# Tuning a helical minibinder against a TMhelix containing protein

The starting design is a 75-residue minibinder whose two helices lie along a long helix of its target, a TMhelix containing protein, and also touch the target's N-terminal region. All structures and binding effects here are computed, not measured.

Target sequence: MKLSEETNITLDLKTIGMIVGFAVSLAATYFTITASVAKNTEDIENINTNSVNPVEFQYKDELVRSTIKRVEEKQEIMAEDVKEVKSQLDKIDQRLYELTRKQ

Starting binder: SEDEERKKEKEELKKKAEQNYKELFELLKKLKRRFKKAKKNKGSEEIIEEIYKLYSYVNMLQPENNEDLAIILIS

In silico complex, binder last:
């Protein structure tokens, strides 16, 4: 039992560390994305205000359209992936329910 | 009118992207909660590993490495 208790304590500390790591990673990811979006917004706004060239505008317009299409396609793929993750999460919920019931 | 059509396309894309981000964030929170549930149950090591794999996958879907999306969302 001494080895089992030490092993259980180590696994519990490792699992606790993973829970804390999840929470910190989630918060850090959210703030990083929000900060990056805010900074990119400021940079783009400054460029748009200072750039008034009809020919350059037409060329940039085509680039923006291409970027929009590319992002839209990625968003559709992401939406499909989200649905798949939700399905896998439902399966995990079923397994957790059965595990709890058997104990 | 082309400017207006472009604005409409950007707004639709922003709404779709915002919805996807909200769903990704909710999935991360749900995975965190399932991780805590699984931790409370003995014999749940395989479930914990599956939750960790899904968490890693969802985290890779985050758009922090997609500067094109950030530019479209704010423009």
């Amino acid at each position: 039992m001494k080895l089992s208790e030490e092993t259980n304590i180590t696994l519990d500390l490792k699992t606790i560390g993973m829970i804390v790591g999840f929470a910190v990673s989630l918060a850090a990811t959210y703030f990083t994305i929000t900060a990056s979006v805010a900074k990119n917004t400021e940079d783009i706004e400054n460029i748009n205000t200072n750039s008034v060239n009809p020919v350059e505008f037409q060329y940039k317009d085509e680039l923006v359209r291409s970027t929009i299409k590319r992002v839209e396609e990625k968003q559709e793929i992401m939406a499909e992936d989200v649905k798949e993750v939700k399905s896998q999460l439902d399966k995990i919920d079923q397994r957790l329910y059965e595990l709890t019931r058997k104990q | 009118s082309e400017d207006e059509e472009r604005k409409k396309e950007k707004e639709e894309l922003k709404k779709k992207a915002e919805q996807n981000y909200k769903e990704l964030f909710e999935l991360l929170k749900k995975l965190k909660r399932r991780f805590k549930k699984a931790k409370k149950n003995k014999g749940s090591e395989e479930i914990i590993e599956e939750i960790y794999k899904l968490y890693s996958y969802v985290n890779m879907l985050q758009p922090e490495n997609n500067e094109d999306l950030a530019i479209i969302l704010i423009s």

Binder L13, L24, L27 and L31, on helix 1, follow a hydrophobic stripe from target I68 to L89, which helix 2 also covers. At either end, binder R6 and R34 form salt bridges with target D61 and D93, respectively.

Substitutions are always in the binder. Each mutant is made from, and compared with, the reference: the best design so far.

## Along helix 1

In terms of binding the target, R34Y with A38L is predicted to make the binder far inferior to the reference. Late in helix 1, R34 pairs with target D93 and rests on target L96, which A38 only grazes. The mutant has no reliable pose. A lost salt bridge or crowding by leucine could each be responsible.

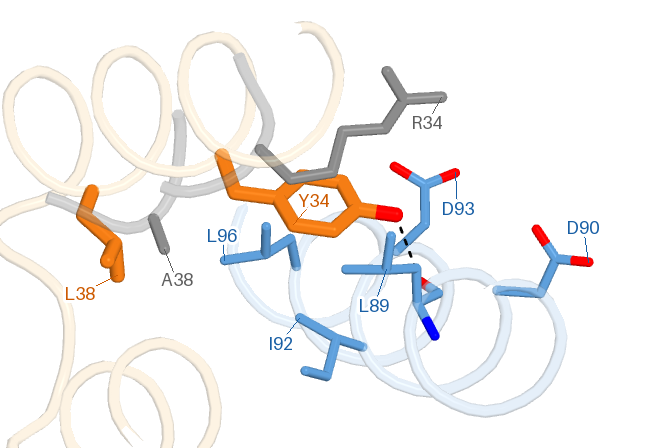
R34Y and A38L near target L89, D90, I92, D93 and L96, with old side chains gray, new ones orange and target residues blue. Throughout, dashed lines are the polar contacts of just the one model drawn; a bond that most other predictions lack is treated as absent in the text.

Calculations indicate that L13V with D68N favors complex formation. The smaller V13 keeps target V71 and E72 but releases target I68. On helix 2, N68 gives up target T67 and a salt bridge with target R70 to lie against target V71 and K74. The pose shifts, bringing binder L61 and E64 onto target M78 and letting binder N65 hydrogen-bond to target Q75. This reseating may explain the gain, and both substitutions enter the reference.

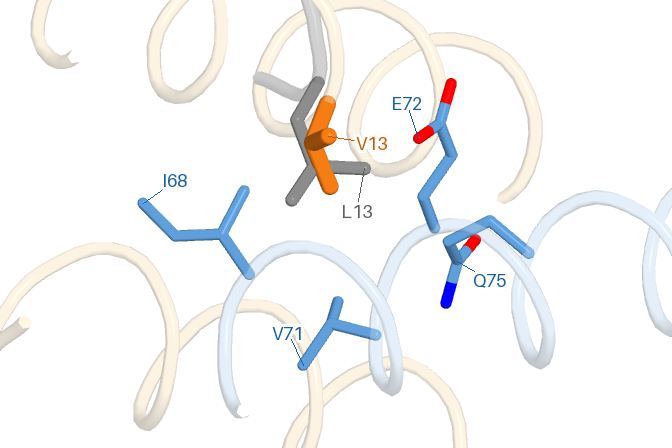
L13V beside target I68, V71, E72 and Q75.

As far as predicted binding goes, V13Q with K37N is highly detrimental. V13 sits against target V71 and E72, whereas K37 merely brushes target L96. No dependable complex emerges. The likelier cause is position 13, where a polar amide would be costly to bury against the hydrophobic stripe.

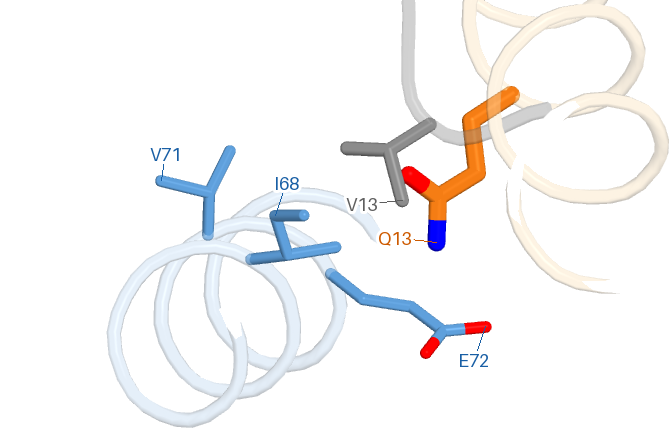
V13Q laid onto the reference pose, with target I68, V71 and E72.

If we introduce E2N, E12K, K16M and Y57F, we see tighter modelled binding. N2 removes a negative charge near target D61 and trades a salt bridge with target R65 for a backbone hydrogen bond. Position 12, previously without a steady partner, now pairs with target E72. M16 replaces salt bridges to target E72 and E76 with packing across both and target Q75. On helix 2, F57 loses the hydrogen bond to target D81 but lies against it and target V85. Better charge matching plausibly helps, though no substitution is isolated. All four carry forward.

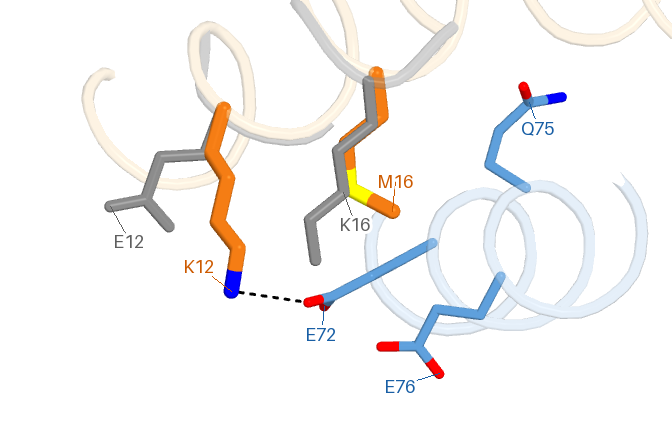
K16M and E12K with target E72, Q75 and E76, the old binder laid onto the new pose.

The N20Q, L28F, R34H and F35Y mutant's predicted grip is looser than before. Q20 keeps target M78 and A79 but loses the hydrogen bonds to target Q75. H34 exchanges its salt bridge with target D93 for packing and a hydrogen bond to the backbone of target L89. F28 stays marginal, while Y35 moves from target T7 and L11 to target T15 and M18. The new contacts apparently fail to repay the lost polar ones.

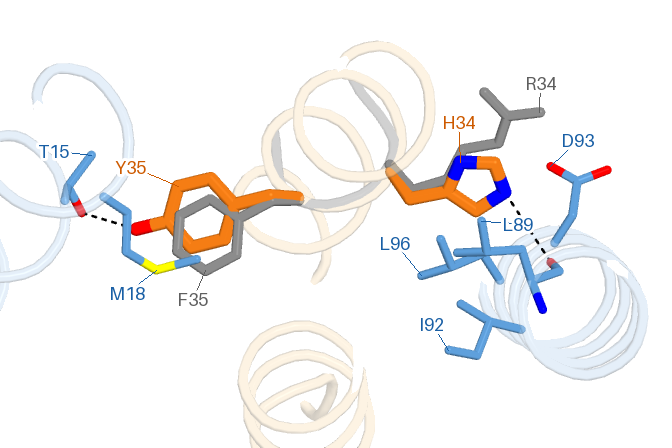
R34H and F35Y with target T15, M18, L89, I92, D93 and L96, the old binder laid onto the new pose.

For target binding, E9V, L27S, K39R and S44A are expected to leave the binder far inferior to the reference. Beforehand, E9 pairs with target R65, L27 covers target V82 and V85, K39 meets target S4, and loop residue S44 skims target L99. The mutant cannot be placed with confidence. Serine's inability to cover two valines is one plausible cause.

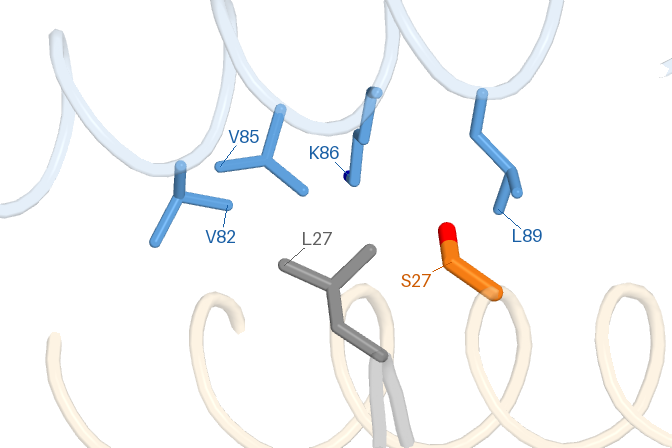
L27S laid onto the reference pose, with target V82, V85, K86 and L89.

## The rim and the face toward the target's N-terminal region

Calculations indicate that E46D with S75L is roughly neutral toward complex formation. Either acid at position 46, early in helix 2, hardly reaches target R95. At the binder's tip, position 75 moves from target I68 to T67, where leucine may be too exposed to add much.

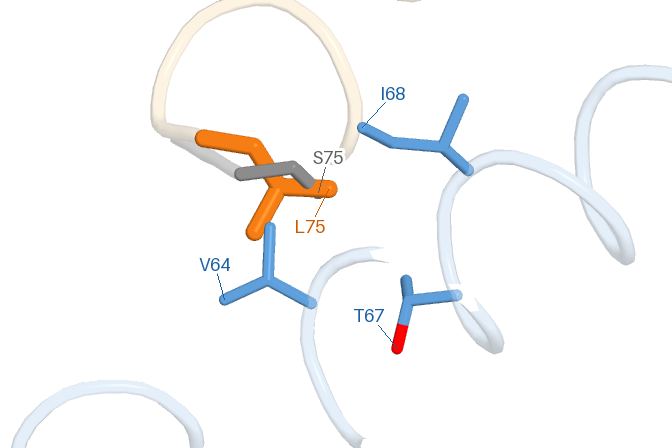
S75L with target V64, T67 and I68, the old binder laid onto the new pose.

As far as computed binding goes, K37Q with K53R is about neutral. Position 37 still only brushes target L96, and now target T100, while position 53 on helix 2 has no lasting partner in either form. Exchanging long polar side chains seems to matter little at such peripheral sites.

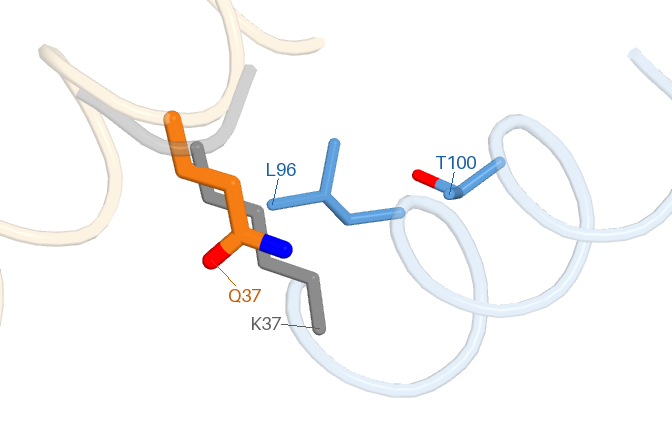
K37Q beside target L96 and T100.

If we introduce F35T and K39Y, predicted binding holds about steady. At the end of helix 1, F35 lies on target T7 and L11, and K39 on target S4. Neither replacement keeps a stable contact, which suggests that this patch contributes little.

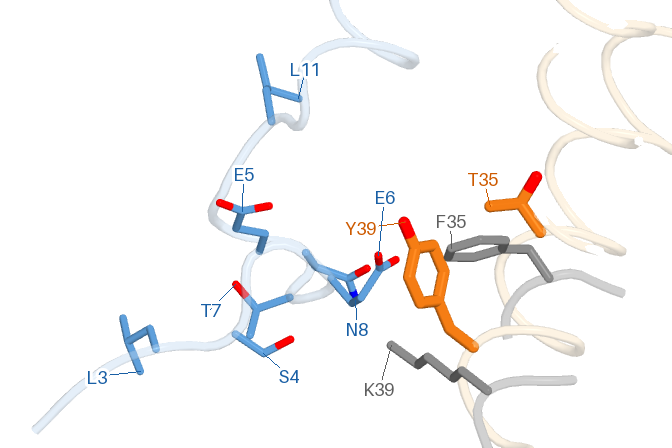
F35T and K39Y near target L3, S4, E5, E6, T7, N8 and L11.

With V13N, N20T, K32A and L69Y, the modelled grip is far looser than before. In the reference, V13 lies on target V71 and E72, N20 hydrogen-bonds to target Q75, and K32 pairs with target D12, while L69 on helix 2 has no steady partner. No trustworthy pose remains, perhaps because several helix 1 contacts are disturbed at once.

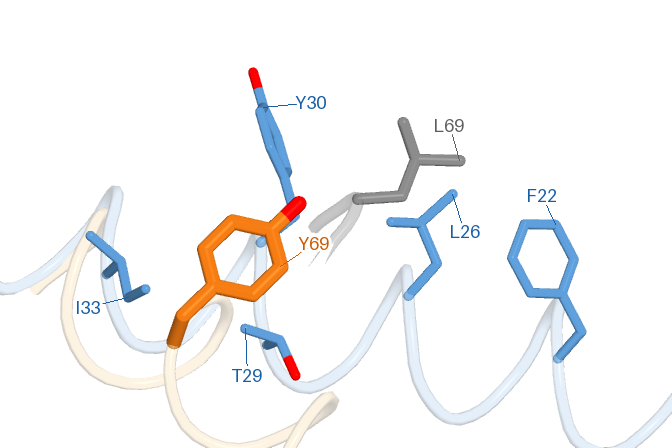
L69Y laid onto the reference pose, with target F22, L26, T29, Y30 and I33.

In terms of binding, L28A with A70I is predicted to keep the binder on par with the reference. Shortening L28 removes only a glancing touch on target M18. Late in helix 2, position 70 swaps one faint contact, target T29, for another, target S25. Neither site seems buried enough for these size changes to count.

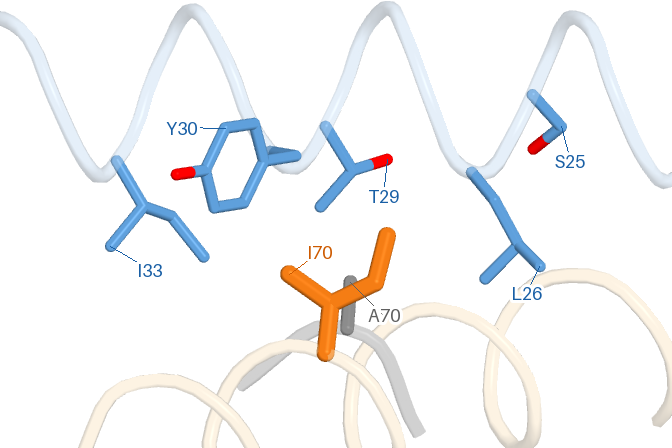
A70I near target S25, L26, T29, Y30 and I33.

## Facing the target's long helix

Calculations indicate that V13K with N66V strongly disfavors complex formation. V13 normally meets target V71 and E72, and N66 on helix 2 meets target F22. The mutant finds no convincing pose. Lysine might seem a good partner for target E72, but the site appears to need a nonpolar side chain. A contribution from N66V cannot be excluded.

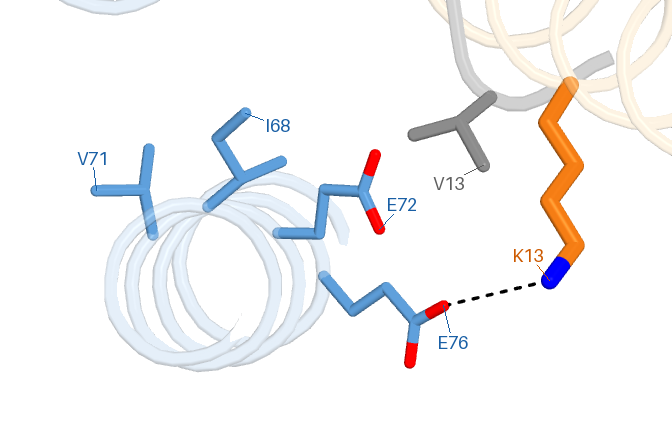
V13K beside target I68, V71, E72 and E76.

As far as predicted binding goes, R6Y with I74V is essentially neutral. Y6 loses the salt bridge to target D61 but lies along target V64, R65 and I68, while the shorter V74 lets go of target I33. The pose shifts, and aromatic packing may offset the losses.

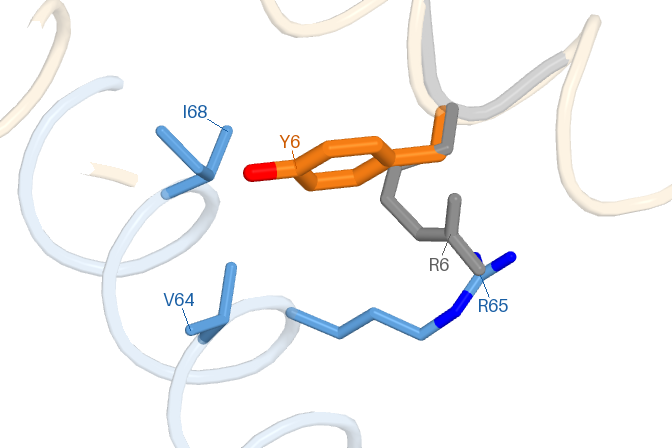
R6Y with target V64, R65 and I68, the old binder laid onto the new pose.

If we introduce F25Y, L27V, V58S and E64D, we see looser computed binding. V27 keeps target V85 but no longer reaches target V82. On helix 2, S58 and D64 only graze target V85 and M78, respectively, where their predecessors pack. Position 25 moves from target I19 to F22. Three shortened side chains probably leave the hydrophobic stripe less well covered.

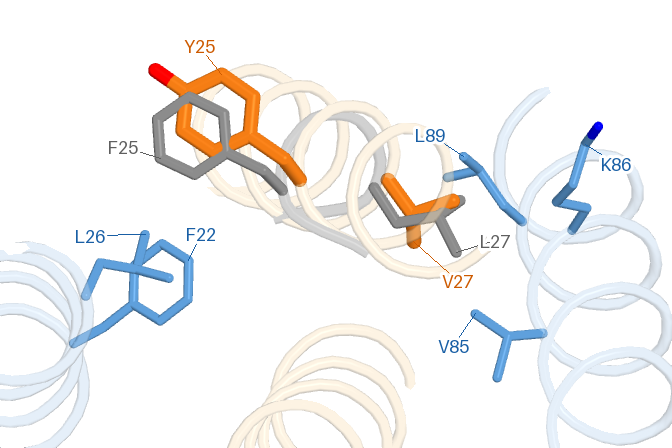
L27V and F25Y with target F22, L26, V85, K86 and L89, the old binder laid onto the new pose.

The L27F and S44D mutant's expected grip is much looser than before. L27 fits against target V82 and V85, whereas S44 scarcely meets target L99. The mutant has no well-defined placement. A rigid ring may be too bulky for leucine's space, although the new charge in the loop could also matter.

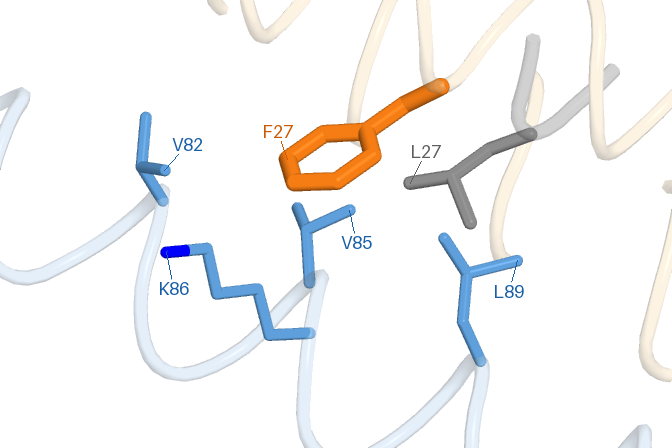
L27F beside target V82, V85, K86 and L89.

## The loop and the start of helix 2

For target binding, K39S with N41S is predicted to leave the binder level with the reference. Position 39 leaves target S4 and only skims target L11 and T15. In the loop, serine rests on target L99 as asparagine does, so a small polar residue seems sufficient.

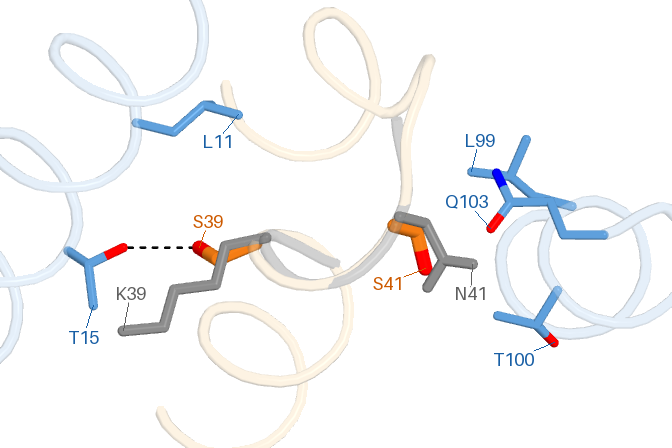
N41S and K39S with target L11, T15, L99, T100 and Q103, the old binder laid onto the new pose.

Calculations indicate that E45N with E50Q is about neutral toward complex formation. Position 45 has no stable contact either way. Q50 packs against target I92 and hydrogen-bonds to target R95, both of which E50 hardly reaches. Losses elsewhere, including binder R6's packing on target V64, may cancel that gain.

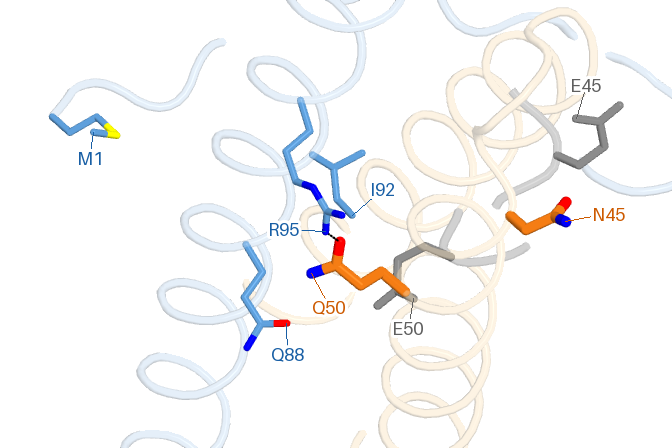
E50Q and E45N near target M1, Q88, I92 and R95.

## The whole interface

The best design carries E2N, E12K, L13V, K16M, Y57F and D68N. It is predicted to bind far better than the start, with a confidently modelled interface.

Final binder: SNDEERKKEKEKVKKMAEQNYKELFELLKKLKRRFKKAKKNKGSEEIIEEIYKLYSFVNMLQPENNENLAIILIS

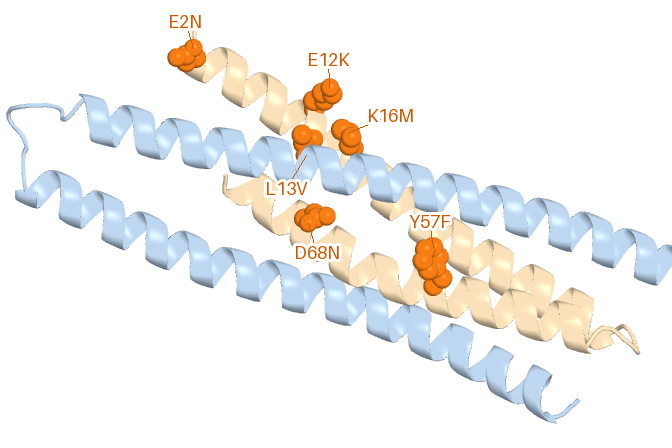
The final complex, with the target pale blue, the binder pale orange and side chains that differ from the start as orange spheres.

The predictions favor well-fitted aliphatic side chains along the target's hydrophobic stripe: valine at binder position 13 against target V71, and leucine at 27 against target V82 and V85, supported by binder F57 and V58. Around this core, they favor binder N20 and N65 hydrogen-bonding to target Q75, binder R34 pairing with target D93, and binder K12 and M16 meeting target E72. Neutral amides at binder positions 2 and 68 also accompany the gains.

They argue against polar or charged residues at binder position 13, smaller or aromatic ones at 27, and giving up the polar contacts of 20 and 34. Because every mutant combines substitutions, these assignments remain inferences. Peripheral binder positions such as 39, 45, 46, 53, 70 and 75 tolerate some change, but show no predicted gain from it.